# A nanobody against the strand and helices of a RelE/ParE toxin

A glutamate sits on one helix of this type II toxin-antitoxin system RelE/ParE family toxin, with an arginine a turn before it and a lysine a turn after. Here a nanobody was altered against that toxin, each trial being compared with the baseline, the best design up to that point. All structures and outcomes were computed, and none was checked by experiment.

Target sequence: MYSLEVERSCEAVIRKRCKKNKVLREALEKKIKQVLVNPHAFKPLRAPLENTWRVHILGSFVLIYDIDEKRKVVRLLKFAHHDEAYD

Starting nanobody: QVQLVESGGGLVQAGGSLRLSCAASGSSFRPILMGWYRQAPGKQRELVAAITFLGSTNYADSVKGRFTISRDNAKNTVYLQMNSLKPGDTAVYYCNLNTGFGAPEYDYWGQGTQVTVSS

Co-folded model of the target and the binder:
Amino acid sequence: MYSLEVERSCEAVIRKRCKKNKVLREALEKKIKQVLVNPHAFKPLRAPLENTWRVHILGSFVLIYDIDEKRKVVRLLKFAHHDEAYD
Amino acid sequence: QVQLVESGGGLVQAGGSLRLSCAASGSSFRPILMGWYRQAPGKQRELVAAITFLGSTNYADSVKGRFTISRDNAKNTVYLQMNSLKPGDTAVYYCNLNTGFGAPEYDYWGQGTQVTVSS
Repeated sequence: MYSLEVERSCEAVIRKRCKKNKVLREALEKKIKQVLVNPHAFKPLRAPLENTWRVHILGSFVLIYDIDEKRKVVRLLKFAHHDEAYD
Repeated sequence: QVQLVESGGGLVQAGGSLRLSCAASGSSFRPILMGWYRQAPGKQRELVAAITFLGSTNYADSVKGRFTISRDNAKNTVYLQMNSLKPGDTAVYYCNLNTGFGAPEYDYWGQGTQVTVSS
């Protein structure tokens, strides 16, 4: 199982959106567990976002991460509503 | 190397309060779970409270309504507010963190802090 790191701006967004939303919080916890068990099982992004992966949360949100294979670490880079994820 | 530093234990009279703190250092990793276990003499170590990195909590039935767990992810620190303490809460309290959703091979433990509740 990979260890977790969270980019500071990503953590702030996650905290804000999950503060009073138990359904989203639980869905995100479940998905992050799946990612840490097998981070290569999800869809990789293409250039210019090479070496990043994307997962959907509740159909409305996207979580973007990369993998540091040397340290066995998944780094959460962005959490955003689907309409905002690709700005 | 992850290091856990507990504080806040001590002697208190029944009905009193204590606040335990535990800071994790030596790693940039976000612990998935942080929590507190306790062990009284001659008894098995038992879960008191745990909190996920997103704020979901779990409490032992014996402490519900009296104890509150919280965490500060920026500091990798977990707190246990213990109110309405009873002599039965007397134990060594161990800070725990886990990087693997509860699997024992990902556990890290503090050295423990004594809490003694006199009647």

Numbering runs sequentially along each chain and follows no antibody scheme.

## CDR1, CDR2 and the toxin's first strand

Trial 1 put tryptophan in place of Phe53 in CDR2, and the nanobody was predicted to bind more weakly. Neither it nor the starting design could be placed reliably on the toxin, so no contacts explained the loss.

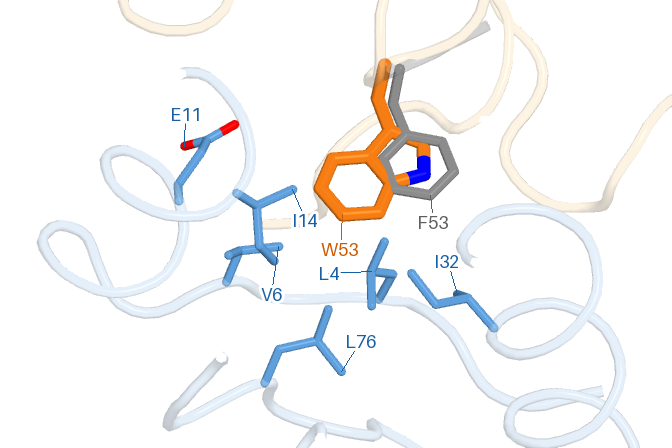
Tryptophan (orange) in place of Phe53 (gray), with target residues in blue, including Leu4, Val6 and Ile14. Dashes in these pictures mark polar contacts in a single prediction; a bond that most other predictions lack is treated as absent in the text.

In trial 2, valine in place of Arg30 in CDR1 and leucine in place of Tyr106 in CDR3 tightened predicted binding, and both were kept. A defined complex now appeared, in which Val30 made a backbone-to-backbone hydrogen bond with the toxin's Leu4 and lay against Leu4 and Glu5. Leu106 had no persistent contact. Valine favors the extended shape needed to pair with a strand, which may have helped, though the two substitutions were not separated.

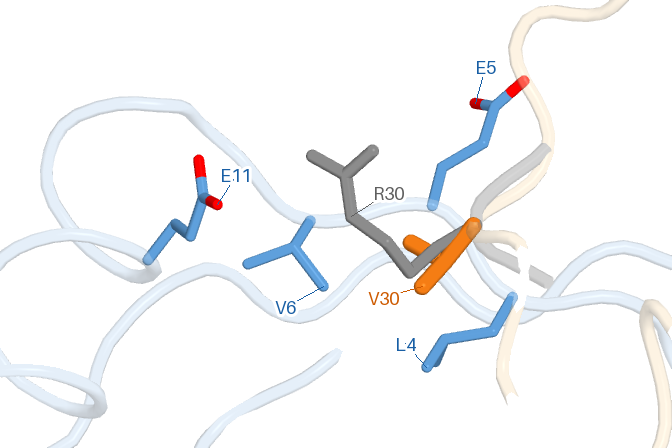
Valine in place of Arg30, with target Leu4, Glu5, Val6 and Glu11.

Trial 3 combined isoleucine in place of Val30, threonine in place of Ser56 and arginine in place of Gly100. Predicted binding was far weaker, and the baseline stood. Ser56 had hydrogen-bonded to the toxin's Glu29, and Gly100 had grazed its Met1. All three replacements added bulk, but the variant had no dependable placement from which to identify a culprit.

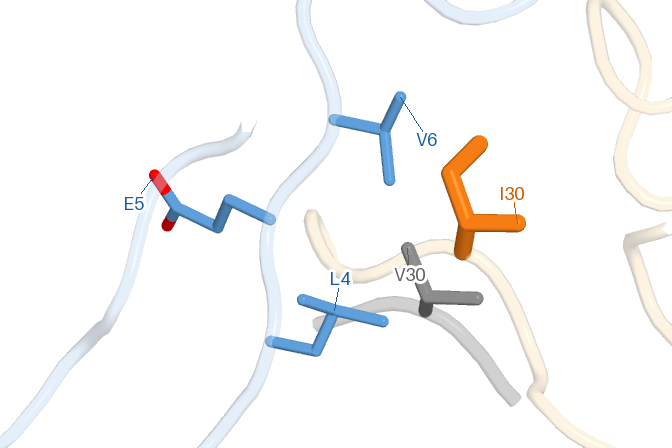
Isoleucine in place of Val30, with target Leu4, Glu5 and Val6.

With aspartate in place of Ser28 in CDR1, the trial 4 design was predicted to bind more weakly and was dropped. The serine had hydrogen-bonded to the toxin's Glu5, whereas the new complex was uncertain. Repulsion between two neighboring carboxylates was a likely reason.

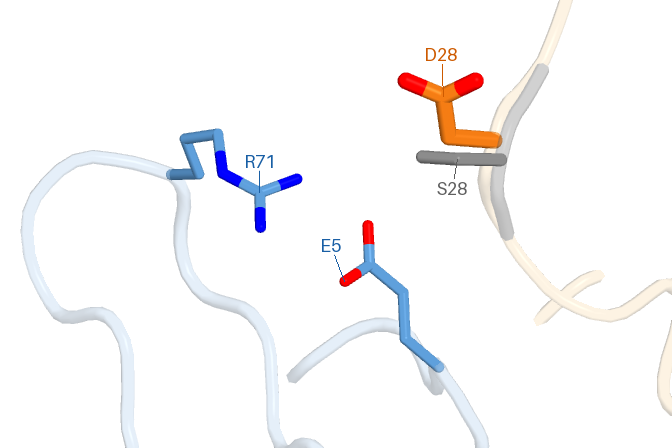
Aspartate in place of Ser28, with target Glu5 and Arg71.

## The hydrophobic surface from strand to helix

Trial 5 introduced threonine in place of Phe53 and arginine in place of Phe101 in CDR3. Predicted affinity fell sharply, and neither was retained. Phe53 had rested on the toxin's Leu4 and Ile32, while Phe101 had covered its Glu29, Ile32, Lys33 and Leu36. Trading both rings for polar side chains probably removed much of the hydrophobic contact, and no clear binding mode remained.

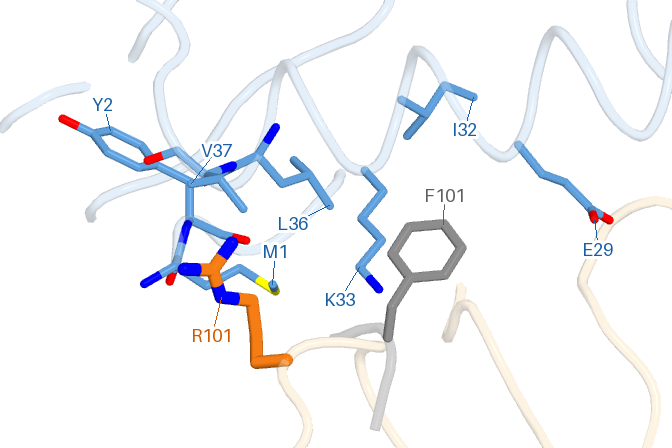
Arginine in place of Phe101, overlaid on the earlier pose, with target Glu29, Ile32, Lys33 and Leu36.

Alanine in place of Phe29 in CDR1, in trial 6, was predicted to tighten binding and entered the baseline. The ring had leaned on the toxin's Ser3 and Val73, while the methyl group only brushed Ser3, Leu4 and Glu5. Lighter contact did not itself explain a gain, but the smaller residue may have let the loop settle more easily along the strand.

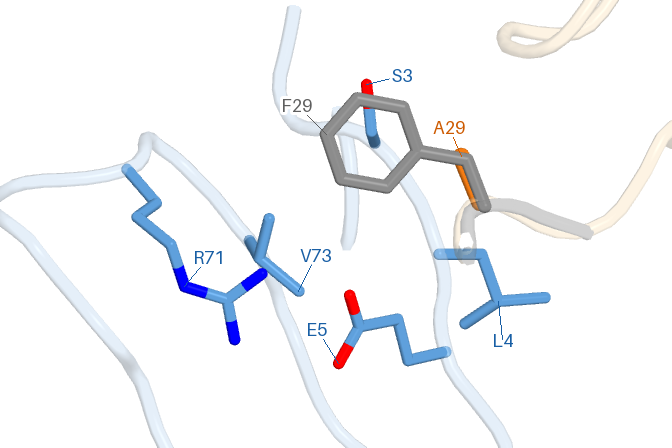
Alanine in place of Phe29, with target Ser3, Leu4, Glu5 and Val73.

## CDR2, CDR3 and the helical face

Trial 7 paired aspartate in place of Ser56 with glutamine in place of Gly100. The design was predicted to bind far more weakly and was set aside. Its placement was unreliable, but aspartate would have brought a negative charge toward the serine's former partner, the toxin's Glu29. Losing a flexible glycine beside the toxin's Met1 could also have contributed.

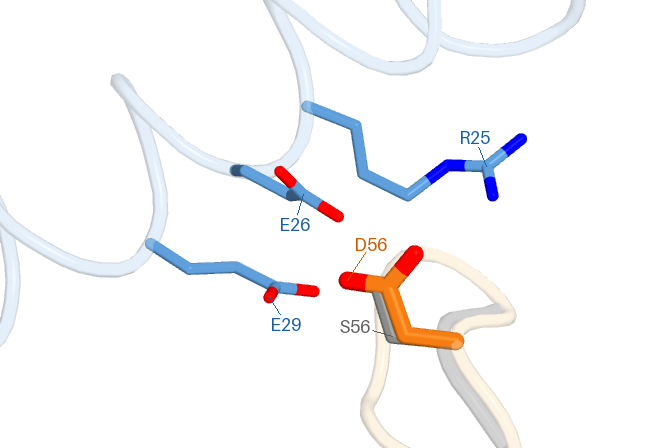
Aspartate in place of Ser56, overlaid on the earlier pose, with target Arg25, Glu26 and Glu29.

Trial 8 brought phenylalanine in place of Leu54, arginine in place of Gly55 and leucine in place of Phe101. Computed binding weakened greatly, leaving the baseline unchanged. Leu54 had fitted against the toxin's Arg25, Leu28 and Glu29, with a backbone hydrogen bond to Arg25, which Gly55 also skimmed. No convincing complex survived. Crowding, a positive charge beside Arg25 and the loss of the CDR3 ring were all plausible causes.

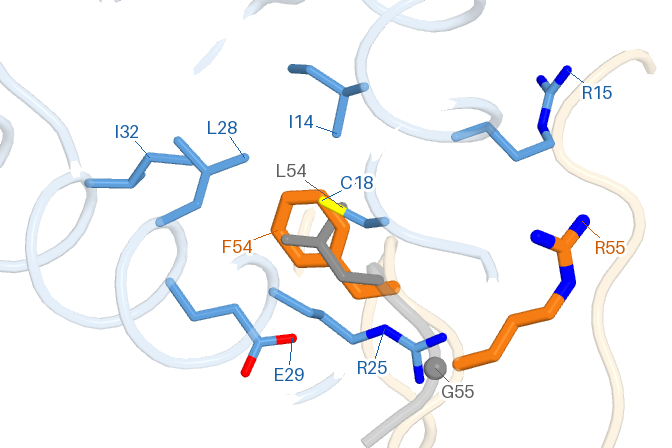
Phenylalanine in place of Leu54 and arginine in place of Gly55, with target Ile14, Arg25, Leu28 and Glu29.

In trial 9, leucine in place of Thr99 in CDR3 gave tighter predicted binding and was carried forward. Threonine had lightly touched the toxin's Ser3 and Leu4, and leucine only just reached Ser3. Further along the loop, however, the nanobody's Glu105 gained a hydrogen bond to the backbone of the toxin's Met1, suggesting an indirect effect on the shape of CDR3.

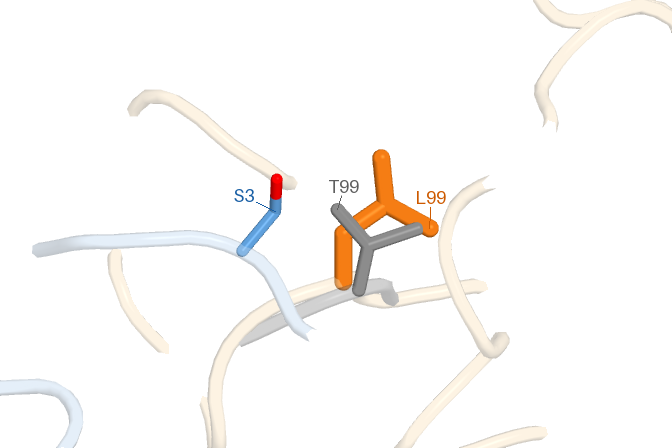
Leucine in place of Thr99, with target Ser3.

Trial 10 used aspartate in place of Ala29, threonine in place of Gly55 and leucine in place of Phe101. Much weaker binding was predicted, and all three were discarded. Ala29 had lain near the toxin's Glu5, and Gly55 near its Arg25 and Glu29, so repulsion and crowding were both possible. As in trial 8, leucine at 101 accompanied the loss of a defined complex, but it was never tested alone.

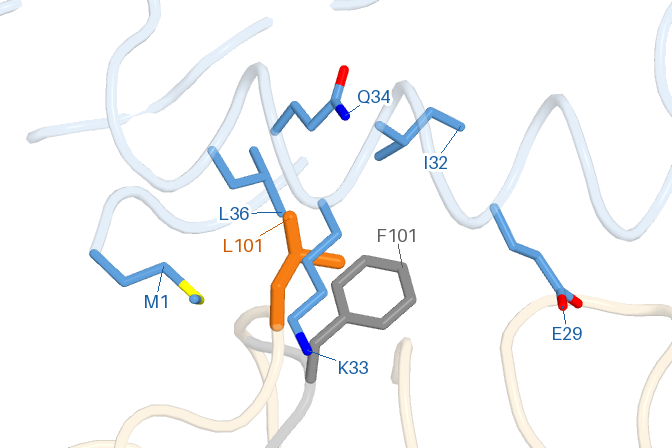
Leucine in place of Phe101, overlaid on the earlier pose, with target Glu29, Ile32, Lys33 and Leu36.

Trial 11 put tryptophan in place of Phe53, tyrosine in place of Phe101 and serine in place of Ala103. This design was predicted to bind more tightly and became the baseline. Trp53 kept the toxin's Leu4, exchanged Ile32 for Val6 and Ile14, and made a backbone hydrogen bond to Arg15. Tyr101 gave up the toxin's Leu36 but stayed on Glu29, Ile32 and Lys33, adding a hydrogen bond to Glu29. Ser103 lay against the toxin's Met1, as alanine had.

The surroundings shifted too. Leu54 gained the toxin's Ile14 while losing Leu28 and its hydrogen bond to Arg25. Ser56 now bonded to that arginine, and framework Asn73 met the toxin's Arg15. The broader indole and the new tyrosine hydroxyl both looked useful, but neither could be credited alone. Since the same tryptophan had fared poorly in trial 1, its value may have depended on context.

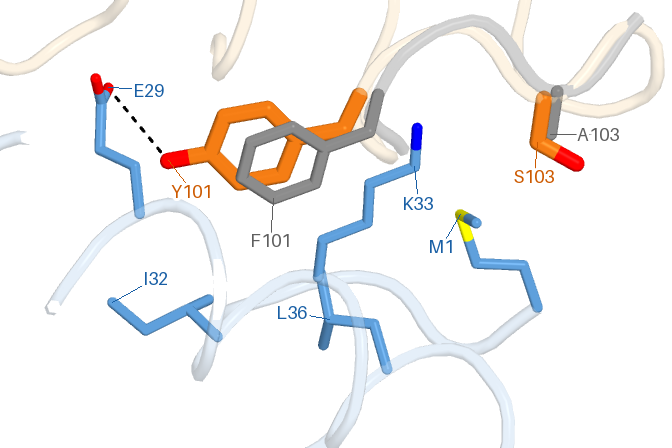
Tyrosine in place of Phe101 and serine in place of Ala103, with target Met1, Glu29, Ile32 and Lys33.

## The CDR1 edge beside the toxin's Glu5

Threonine in place of Ser28, in trial 12, left predicted binding about the same and was not adopted. Both side chains carry a hydroxyl, and both hydrogen-bonded to the toxin's Glu5.

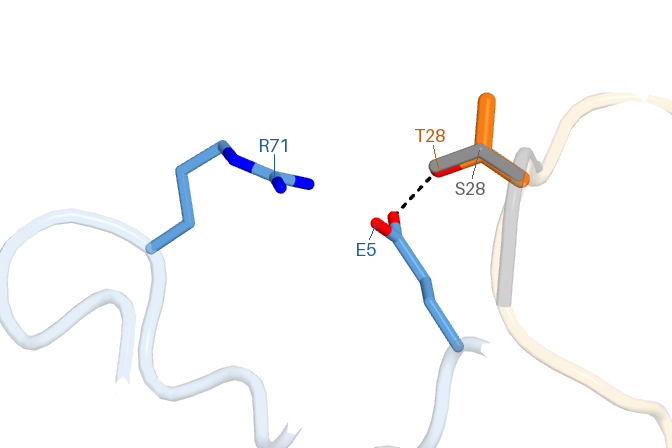
Threonine in place of Ser28, with target Glu5 and Arg71.

Trial 13 combined threonine in place of Ser28 with asparagine in place of Pro31 in CDR1 and threonine in place of Asp107 in CDR3. The prediction was for tighter binding, and all three were kept. Thr28 held the bond to the toxin's Glu5, while positions 31 and 107 had no lasting target contact before or after. Given trial 12, the gain probably involved one or both of those two, though the contacts did not show how.

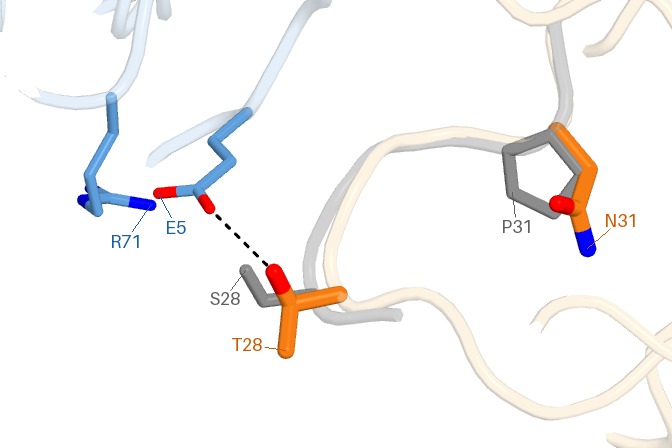
Threonine in place of Ser28 and asparagine in place of Pro31, with target Glu5 and Arg71.

In trial 14, proline in place of Thr28 made no appreciable difference to predicted binding, so threonine stayed. Proline lost the hydrogen bond and merely grazed the toxin's Glu5. That suggested the bond was worth little, and that aspartate's penalty in trial 4 had come from its charge.

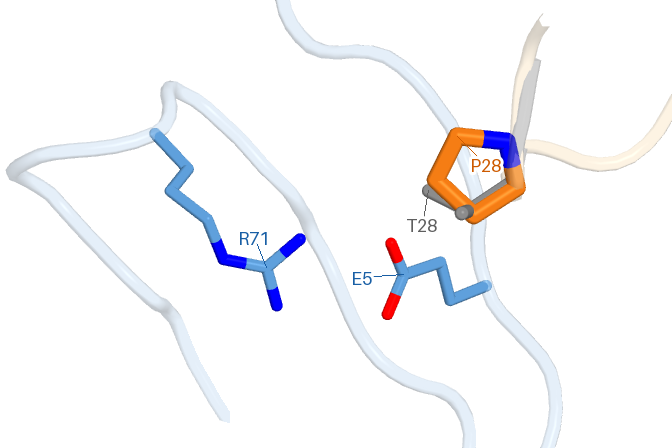
Proline in place of Thr28, with target Glu5 and Arg71.

## The loops around the toxin's first helix

Trial 15 placed arginine at Val30, glutamine at Asn98 and phenylalanine at Tyr101. The variant was predicted to bind far more weakly and was rejected. Arg30 preserved the backbone bond and packing with the toxin's Leu4 and formed a salt bridge with Glu11, but it also approached the positive Arg15. Phe101 lay on the toxin's Lys33 and Leu36, without tyrosine's contacts to Glu29 and Ile32. Position 98 in CDR3 had no stable contact either way, and Leu106 gained one with the toxin's Ser3. Repulsion, the lost helix contacts or both may have outweighed the salt bridge.

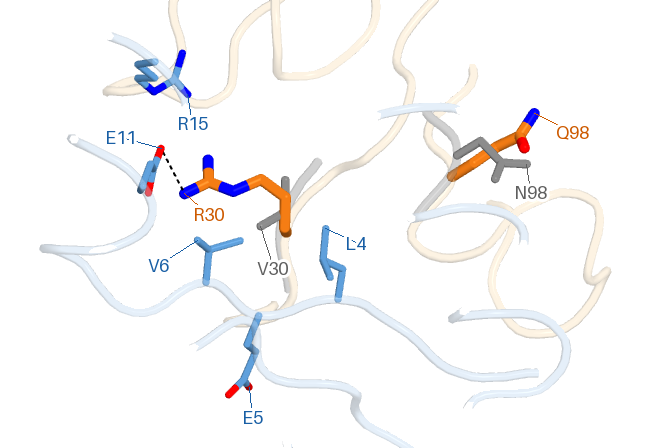
Arginine in place of Val30 and glutamine in place of Asn98, with target Leu4, Glu11 and Arg15.

Trial 16 took phenylalanine in place of Ala29, methionine in place of Leu54 and aspartate in place of Glu105. Predicted affinity dropped steeply, and the baseline held. Leu54 had nestled against the toxin's Ile14, Arg25 and Glu29, and Glu105 against its Met1, but the variant could not be positioned with confidence. Reversing trial 6 probably cost something, and the more flexible methionine or shorter aspartate may have added to it.

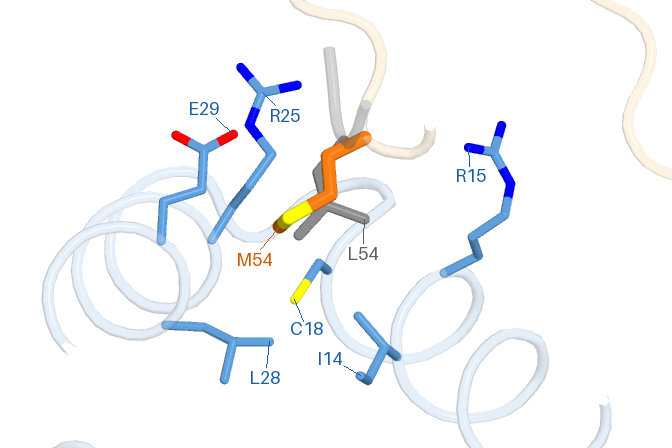
Methionine in place of Leu54, with target Ile14, Arg25, Leu28 and Glu29.

## The whole interface

The best design overall came from trial 13. It had a confidently modelled interface and was predicted to bind far more tightly than the start.

Final nanobody: QVQLVESGGGLVQAGGSLRLSCAASGSTAVNILMGWYRQAPGKQRELVAAITWLGSTNYADSVKGRFTISRDNAKNTVYLQMNSLKPGDTAVYYCNLNLGYGSPELTYWGQGTQVTVSS

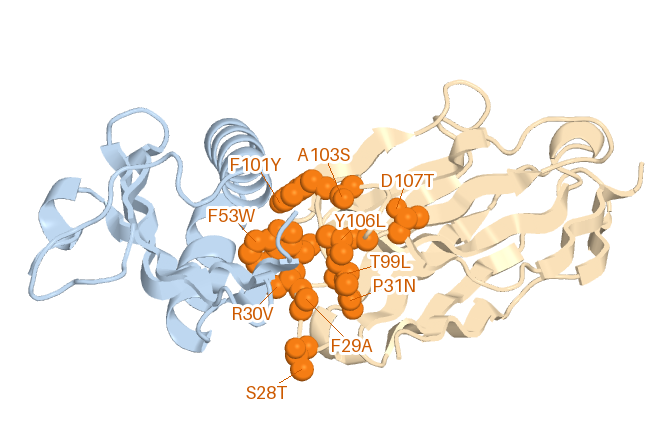
The final complex, with the target pale blue, the nanobody pale orange and side chains that differ from the start as orange spheres.

The predictions favored a binder that engaged both the toxin's first strand and its helices. Along the strand, they preferred a small residue at nanobody position 29 and a valine at 30 whose backbone paired with the toxin's Leu4, a residue also covered by the nanobody's Ile32. Toward the helices, they favored designs with aromatic rings at 53 and 101, leucine at 54 and glycine at 55. Three hydroxyl-bearing nanobody residues, Thr52, Ser56 and Tyr101, hydrogen-bonded to the toxin's Glu29, while Ser103, Glu105 and Leu106 of CDR3 gathered around its Met1.

Nanobody position 28 accepted serine, threonine or proline, but the predictions argued against an acid there, facing the toxin's Glu5. Less certainly, because these substitutions came in groups, they also disfavored an acid facing its Glu29, arginine near its Arg15 or Arg25, bulk in place of the nanobody's Gly55 or Gly100, and the loss of either aromatic ring.